How does a small helical protein hold on to a surface that is part grease and part charge? The site considered here, on the bacterial enzyme 3-deoxy-D-manno-octulosonate 8-phosphate phosphatase (KdsC), mixes aromatic and aliphatic side chains with lysines, an arginine and stretches of loop. A partner has to cover the oily parts without leaving polar groups stranded.

The target sequence: MKKKFNFKQAAQLVQLVIFDVDGTLTDGQIILTDKQDELKAFYVQDGLGIQFLQEAGIPVAVITAKQSDLVTRRMESLGIQHVYQGQRDKRAAYEALLETLHLTDQQVAYVGDDVLDLPFIRRAGLGIAVANAVPFVKKHANFITRQAGGHGAAREVCDLILQAKGLYASIYSRYL

The starting 64-residue minibinder: MNEEAKELFDALIEKSDPSSAEFYKWAYEQLEDYDITEEQLEKFKEAIGDEDAFYKAQVEVMLS

A model of the two together, with the target as the first chain:
């Protein structure tokens, strides 16, 4: 018998949102230069969504397999305090976050695009695949974003969580 | 999903161009297990051809 998922109920319980970086906060391209530099393109509108979550008392974290000063700089600019880089197996970082914040899996939204994210997409109370995620990951997610990574997927997630918690209208009305 | 709503989604998937049909199929999959009220169904009908409005109607169901 197929288990019925309730998006609103799951999103209301969320007290931590975890993003993968490459393919989730970016479009997943690896852009290298002939000077041994790397480029990453982050999406501006994702930044404000992340700041709104944090203003609402919902911490945001990133867990990435790669190590990059660009990720450090971007996350610092957004006030993200929970940044785990160089995580080839993301389990230790995920469990450290839950222990530090005293959270259960049911209180986590996890957003990713590839199989490294799948164990956490499956165990999180709100497991989310971005539109550009590999098909196998989408199959096991609770929700698939309309927007792709690096093109608004993270903003979409932020907005949906704020809407589920009844916080969206009050936050956005400040700009009317 | 009630029968009337399923008929709407089936028709949209069948009769739309490939990119729009893909959008409606995606929306159907997100809503498959939801009950859709008559009022909500009318909002979907009003949003046909406007994917942003249709997505908004979908979100309203998911958050209802």
């Amino acid at each position: 018998m197929k288990k019925k998922f309730n998006f609103k109920q799951a999103a209301q319980l969320v007290q931590l949102v975890i993003f993968d970086v490459d393919g989730t906060l970016t479009d997943g391209q690896i852009i290298l230069t002939d000077k041994q530099d790397e480029l990453k393109a982050f999406y501006v509108q994702d930044g404000l969504g992340i700041q709104f979550l944090q203003e609402a008392g919902i911490p945001v974290a990133v867990i990435t397999a790669k190590q990059s000063d660009l990720v450090t700089r971007r996350m610092e600019s957004l006030g993200i305090q929970h940044v785990y880089q160089g995580q080839r197996d993301k389990r230790a970082a995920y469990e450290a976050l839950l222990e530090t914040l005293h959270l259960t899996d049911q209180q986590v939204a996890y957003v990713g695009d590839d199989v490294l994210d799948l164990p956490f997409i499956r165990r999180a109370g709100l497991g989310i695949a971005v539109a550009n995620a590999v098909p196998f990951v989408k199959k096991h997610a609770n929700f698939i974003t309309r927007q792709a990574g690096g093109h608004g997927a993270a903003r979409e997630v932020c907005d949906l969580i704020l809407q589920a918690k009844g916080l969206y209208a009050s936050i956005y009305s400040r700009y009317l | 999903m009630n029968e009337e709503a399923k008929e709407l989604f089936d028709a949209l998937i069948e009769k739309s161009d490939p990119s729009s049909a893909e959008f409606y199929k995606w929306a159907y999959e997100q809503l498959e297990d939801y009950d859709i009220t008559e009022e909500q169904l009318e909002k979907f009908k009003e949003a046909i051809g406007d994917e942003d409005a249709f997505y908004k109607a979908q979100v309203e169901v998911m958050l209802s």

Every structure and binding outcome here was predicted by a computer model, not measured.

At the start, the binder's second helix laid Phe23, Trp26 and Gln30 along the target's Phe143 to Arg146 loop, and Tyr34 hydrogen-bonded to the backbone of the target's Phe7. From the fourth helix, Glu51, Asp52 and Tyr55 met the target's Arg146, while Val59, Met62 and Leu63 covered a greasy patch around its Phe7, Phe143 and Leu160. Each step applied several swaps to the binder, always starting from the best design so far.

The first step combined Q30Y, E51Y, Q58V and M62R, and was predicted to weaken binding sharply. No reliable pose emerged, so any explanation is inference. Met62 had rested against the target's Phe7 and Phe143, where a charged arginine could be costly to bury, and tyrosine could not reproduce Glu51's salt bridge to the target's Arg146.

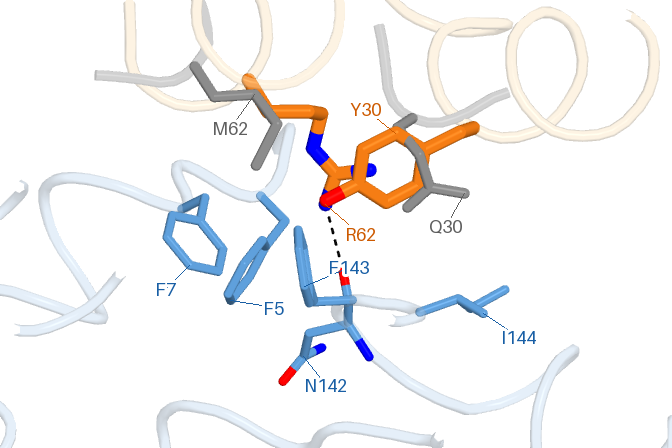
M62R and Q30Y near the target's Phe7, Phe143 and Ile144, with old side chains in gray, new ones in orange and target residues in blue. The close-ups each come from a single predicted structure, whose polar contacts are dashed; the description keeps to bonds found in a majority of the models.

F23S, D33E, Y55W and Q58L also brought a large predicted weakening. Glu33 gained a salt bridge to the target's Lys4, but Ser23 fell short of Arg146, and Trp55 lacked the hydrogen bond that tyrosine had made to Glu156. The binder's Trp26 also lost its bond to the target's Ile144 backbone, suggesting a looser hold on that loop.

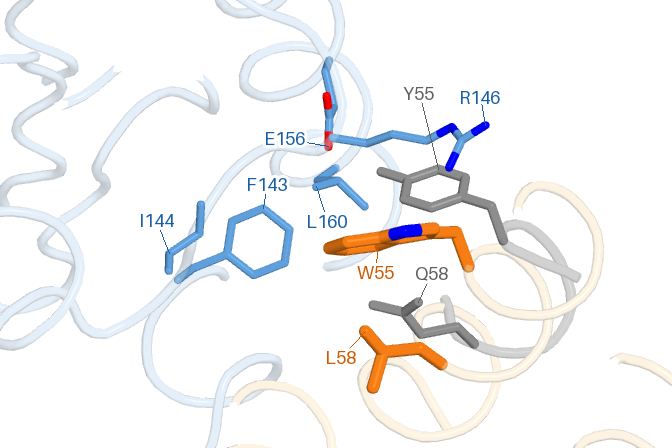
Y55W and Q58L with the target's Phe143, Arg146, Glu156 and Leu160.

Next came F44M and M62L, which were predicted to strengthen binding. Position 44, in the third helix, stayed off the target, and Leu62 touched the same Phe7 and Phe143 as methionine had. The contacts leave the gain unexplained, though a branched, less flexible side chain may settle against those rings more cheaply. This became the best design so far.

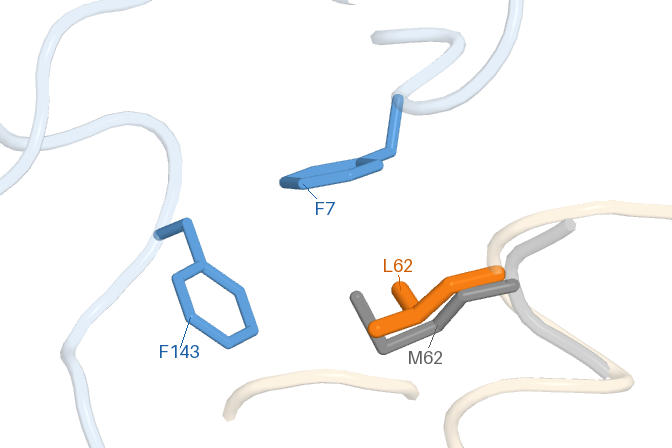
M62L beside the target's Phe7 and Phe143.

With F23V and Q30R, predicted binding weakened greatly. Arg30 preserved glutamine's contact with the target's Phe143 and its hydrogen bond to the Ile144 backbone. Val23, however, no longer reached Arg146, and the binder's Trp26 let go of Thr145, Arg146 and its own backbone bond. A long cationic neighbor may have displaced the tryptophan.

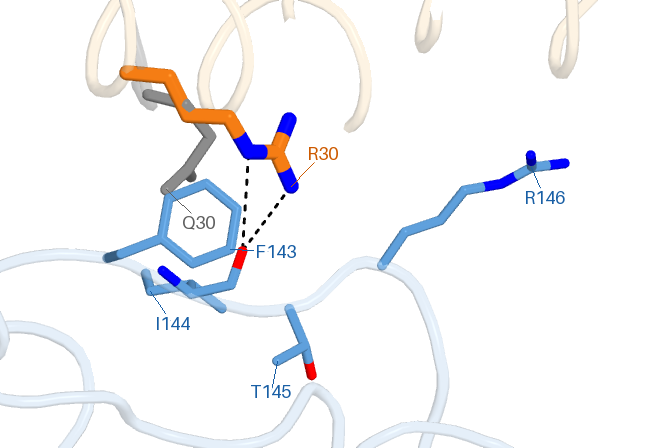
Q30R against the target's loop from Phe143 to Arg146.

Y34H, Y55S, L63E and S64D were predicted to weaken binding severely, leaving no trustworthy pose. Leu63 had nestled among the target's Phe7, Lys8, Gln163 and Ala164, where a carboxylate would probably be starved of water. Serine was also too small to replace Tyr55's ring against the target's Arg146.

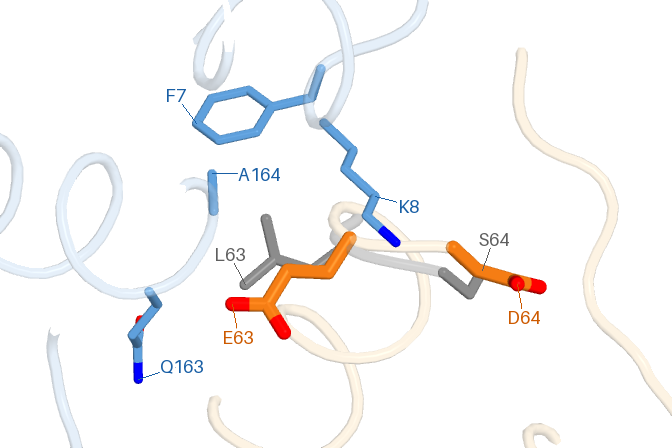
L63E and S64D, overlaid on the earlier design's pose, near the target's Phe7, Lys8, Gln163 and Ala164.

The following step paired Y34L with L62Q, and predicted binding was much weaker. Leu34 had no hydroxyl to offer the target's Phe7 backbone and made no lasting contact. Gln62 only grazed the rings that leucine had covered, as might be expected of an amide that prefers water.

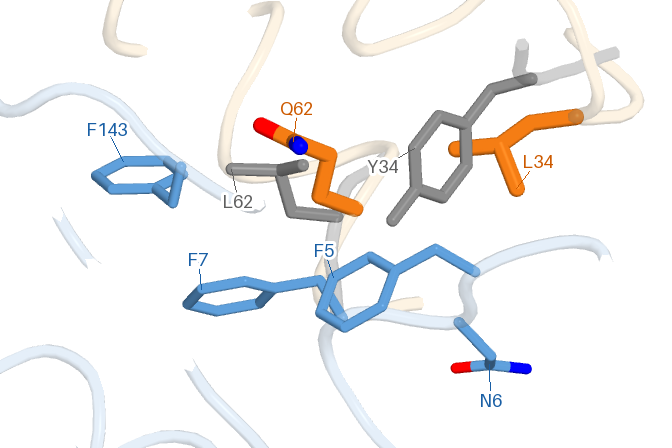
L62Q and Y34L with the target's Phe5, Phe7 and Phe143.

Y34V with L63F likewise weakened predicted binding by a wide margin. Phe63 retained leucine's contacts and added the target's Leu160, whereas Val34 lost touch with the target. Removing the tyrosine may have been the larger cost, but the bulkier ring could also have fitted poorly.

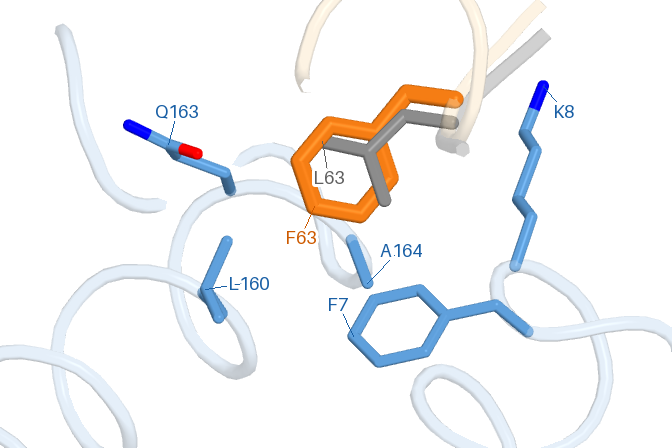
L63F among the target's Phe7, Lys8, Leu160, Gln163 and Ala164.

Then S19E, F23V, Q30N and Q58F together were predicted to strengthen binding. Phe58 reached the target's Phe143, which glutamine had not, and the shorter Asn30 maintained the hydrogen bond to the Ile144 backbone. The binder's Leu62 picked up Leu160, although Asp52 lost its salt bridge and neither Glu19 nor Val23 engaged the target.

Better coverage of the greasy patch is a plausible reason, and Val23 was evidently tolerable in this company. All four swaps were carried into the new best design so far.

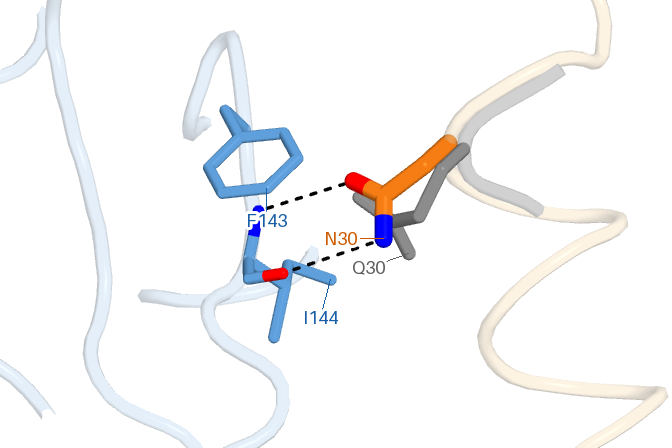
Q30N beside the target's Phe143 and Ile144.

A steep weakening was predicted for Y34L and L63H. His63 made a new hydrogen bond to the target's Gln163, but Leu34 merely brushed Phe5 and gave up tyrosine's backbone bond. The added bond apparently could not offset losing the tyrosine and putting a polar ring into an oily spot.

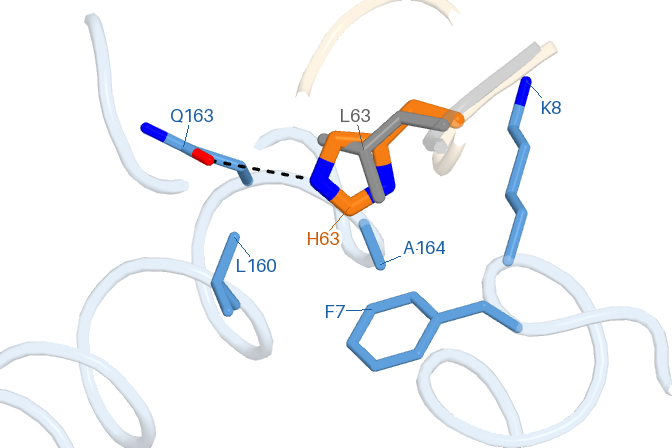
L63H with the target's Phe7, Leu160, Gln163 and Ala164.

V23I, Y34F, L62A and L63K left predicted binding far weaker, and the binder could not be placed with confidence. Alanine would shrink the cover over the target's Phe7, Phe143 and Leu160, and lysine would bring a charge next door. With so much altered, the value of Tyr34's hydroxyl could not be separated out.

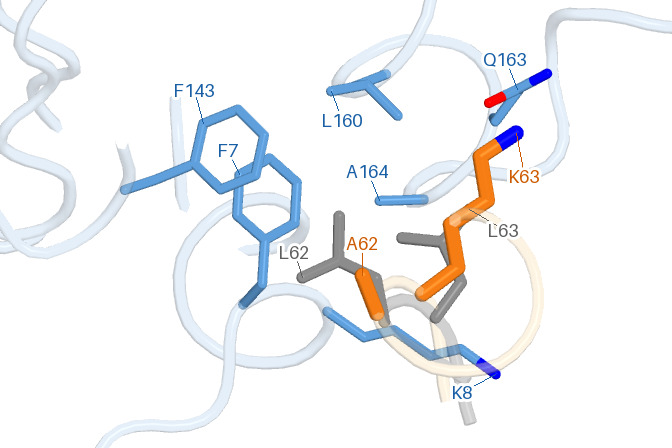
L63K and L62A, overlaid on the earlier design's pose, near the target's Phe7, Phe143, Leu160 and Ala164.

The set V23I, W26R, N30L and L63T was predicted to weaken binding markedly. Trp26 had lain along the target's Ile144 to Arg146, bonding to the backbone. Arg26 still touched Ile144 but bonded to Ala141 instead. Leu30 could not make asparagine's hydrogen bond, and the small Thr63 lost the target's Phe7. New polar contacts near the target's N-terminus seemingly did not compensate.

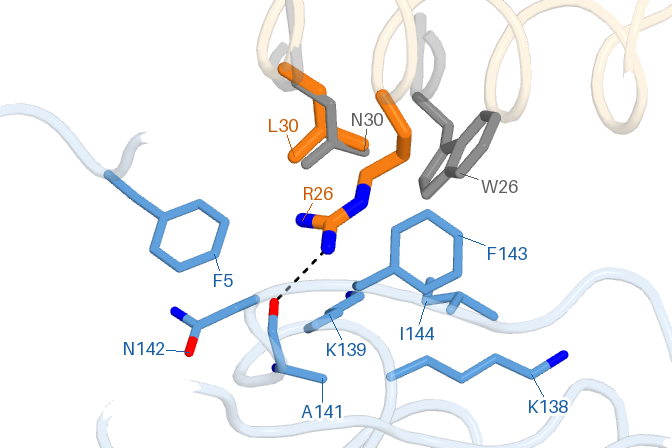
W26R and N30L near the target's Ala141, Phe143 and Ile144, with the old binder overlaid on the new pose.

For Y55R, L62H, L63F and S64T, the prediction was much weaker binding, with no dependable pose. Arg55 would face the target's Arg146 with a like charge where tyrosine had offered a ring. Replacing both leucines may also have spoiled the fit around the target's Phe7.

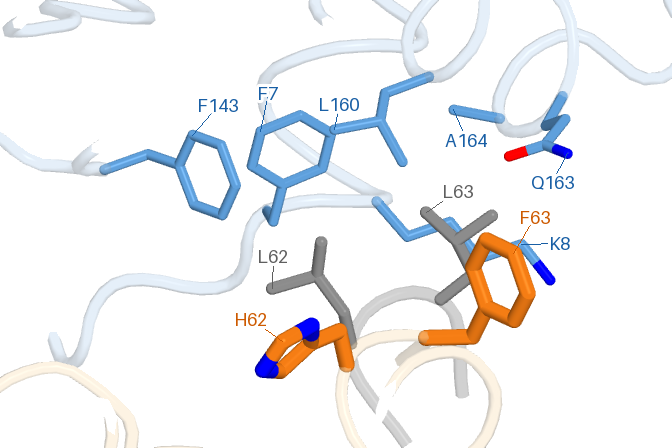
L63F and L62H, overlaid on the earlier design's pose, by the target's Phe7, Phe143 and Leu160.

I13V, W26F, N30R and E51K substantially weakened predicted binding. Phenylalanine lacks tryptophan's ring NH, and Phe26 only skimmed the target's Ile144 and Thr145. Arg30 stayed on Phe143 but dropped the backbone bond, so neither position was fastened to the loop any longer. Positions 13 and 51 had no stable contact before or after.

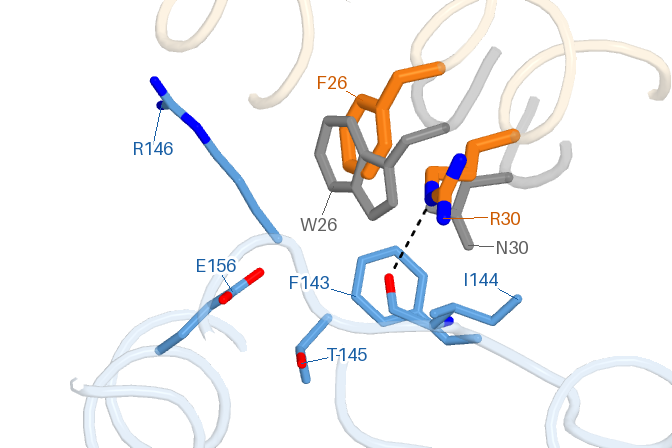
W26F and N30R along the target's Phe143 to Arg146.

N30Q, D33G, F58I and L62M were predicted to weaken binding, though more moderately. Gln30 kept asparagine's contacts, but Ile58 missed the target's Phe143, Met62 missed Leu160, and Gly33 scarcely met Lys4. Thinner coverage of the greasy patch may have been responsible, and glycine also tends to destabilize a helix.

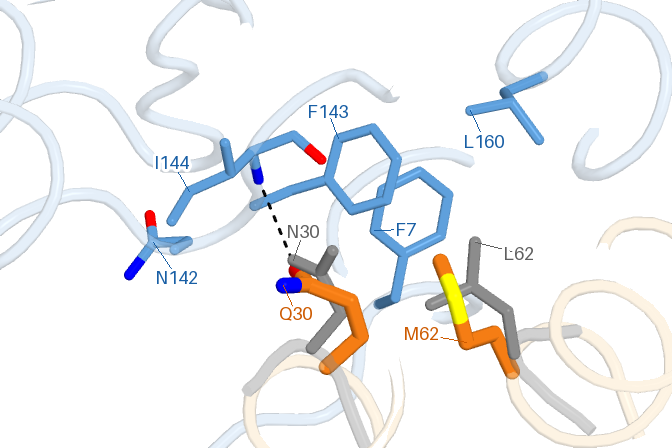
L62M and N30Q with the target's Phe7, Phe143, Ile144 and Leu160.

Predicted binding weakened heavily with V23F, W26F, N30Q and D33N. Phe23 did not recover its original contact, and Asn33 stayed against the target's Lys4. Phe26 leaned on Phe143 and Ile144 without hydrogen bonding, while Gln30 shifted its bond to the Asn142 backbone. This again suggested that an aromatic ring alone could not stand in for tryptophan.

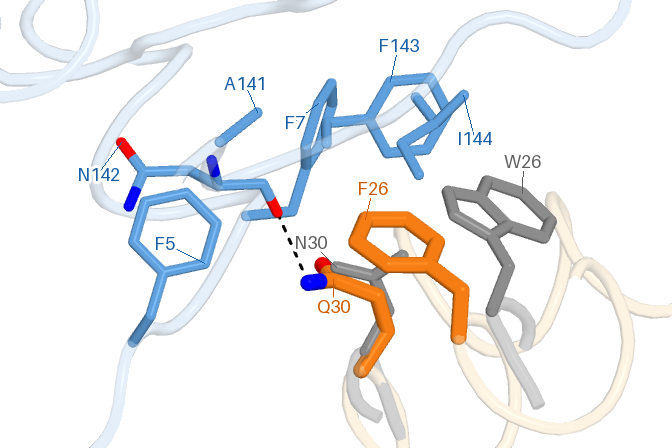
W26F and N30Q near the target's Asn142, Phe143 and Ile144, with the old binder overlaid on the new pose.

D33P, F58R, L62N and L63M were predicted to weaken binding drastically, and no credible pose was found. Arginine and asparagine put polar groups where Phe58 and Leu62 had covered the target's Phe143. Proline may also have distorted the end of the second helix.

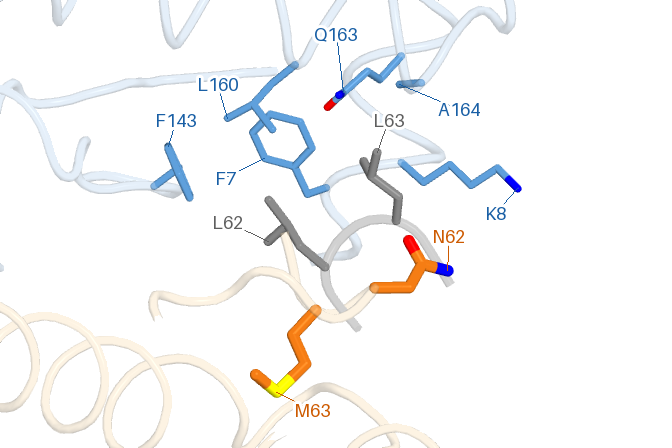
L62N and L63M, overlaid on the earlier design's pose, around the target's Phe7, Phe143 and Leu160.

E3K, D10K, L31V and D33E were predicted to strengthen binding. The binder's Lys3, Lys10 and Val31 made no lasting target contact. Where Asp33 had rested on the target's Lys4, Glu33 formed a backbone-to-backbone hydrogen bond with Phe5, and the binder's Glu29 gained a salt bridge to Lys138. Tyr34 lost its bond to Phe7, and Trp26 its bond to Thr145.

Since the new bond at position 33 used the main chain, the gain may reflect a repositioned helix more than any one side chain. These swaps were kept.

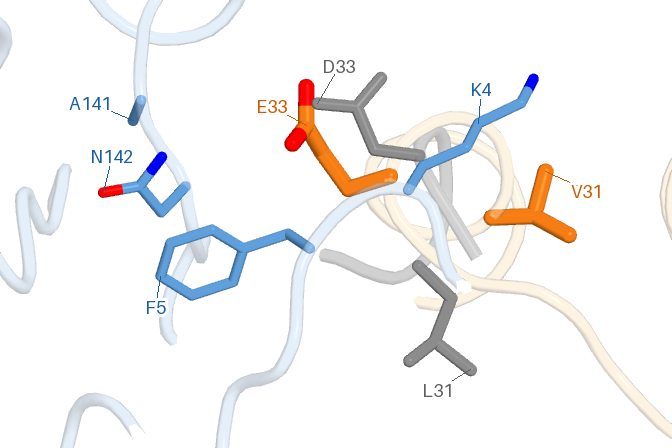
D33E and L31V near the target's Lys4, Phe5 and Asn142, with the old binder overlaid on the new pose.

That design was the best overall, with a confidently modelled interface and far stronger predicted binding than the start. It carried E3K, D10K, S19E, F23V, Q30N, L31V, D33E, F44M, Q58F and M62L.

Its sequence: MNKEAKELFKALIEKSDPESAEVYKWAYENVEEYDITEEQLEKMKEAIGDEDAFYKAFVEVLLS

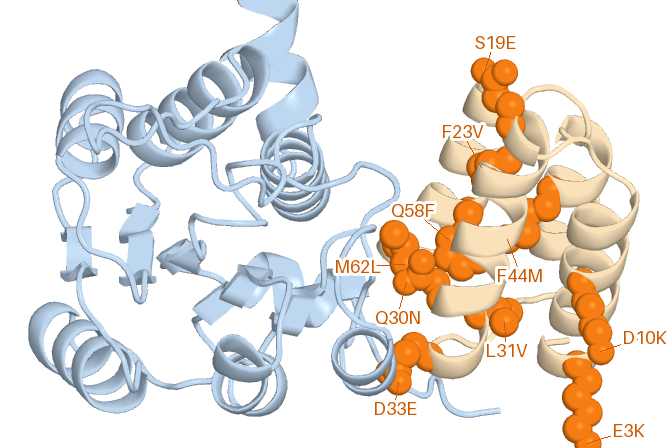
The final complex, with the target in pale blue, the binder in pale orange and side chains that differ from the start as orange spheres.

Because swaps always came in groups, the lessons rest on recurring patterns. The predictions favored nonpolar side chains over the target's Phe7, Phe143, Leu160 and Ala164, especially leucines at binder positions 62 and 63, supported by Val59. Phe58 arrived with an improvement, although it had no steady contact in the final model.

Along the target's loop, they favored Trp26 and a small amide at position 30, both hydrogen-bonding to the Ile144 backbone. Tyr34 ended up against the target's Phe5 and Phe7 and bonded to the Asn142 backbone, so its ability to both pack and bond may matter more than its original partner. Tyr55 linked the target's Arg146 and Glu156, while acidic residues answered the positive charges: Glu29 for Lys138, and Glu51 and Asp52 for Arg146.

What the predictions disfavored was polar or charged residues at 62 and 63, arginine at 30, and replacing Trp26, Tyr34 or Tyr55, even with another aromatic ring.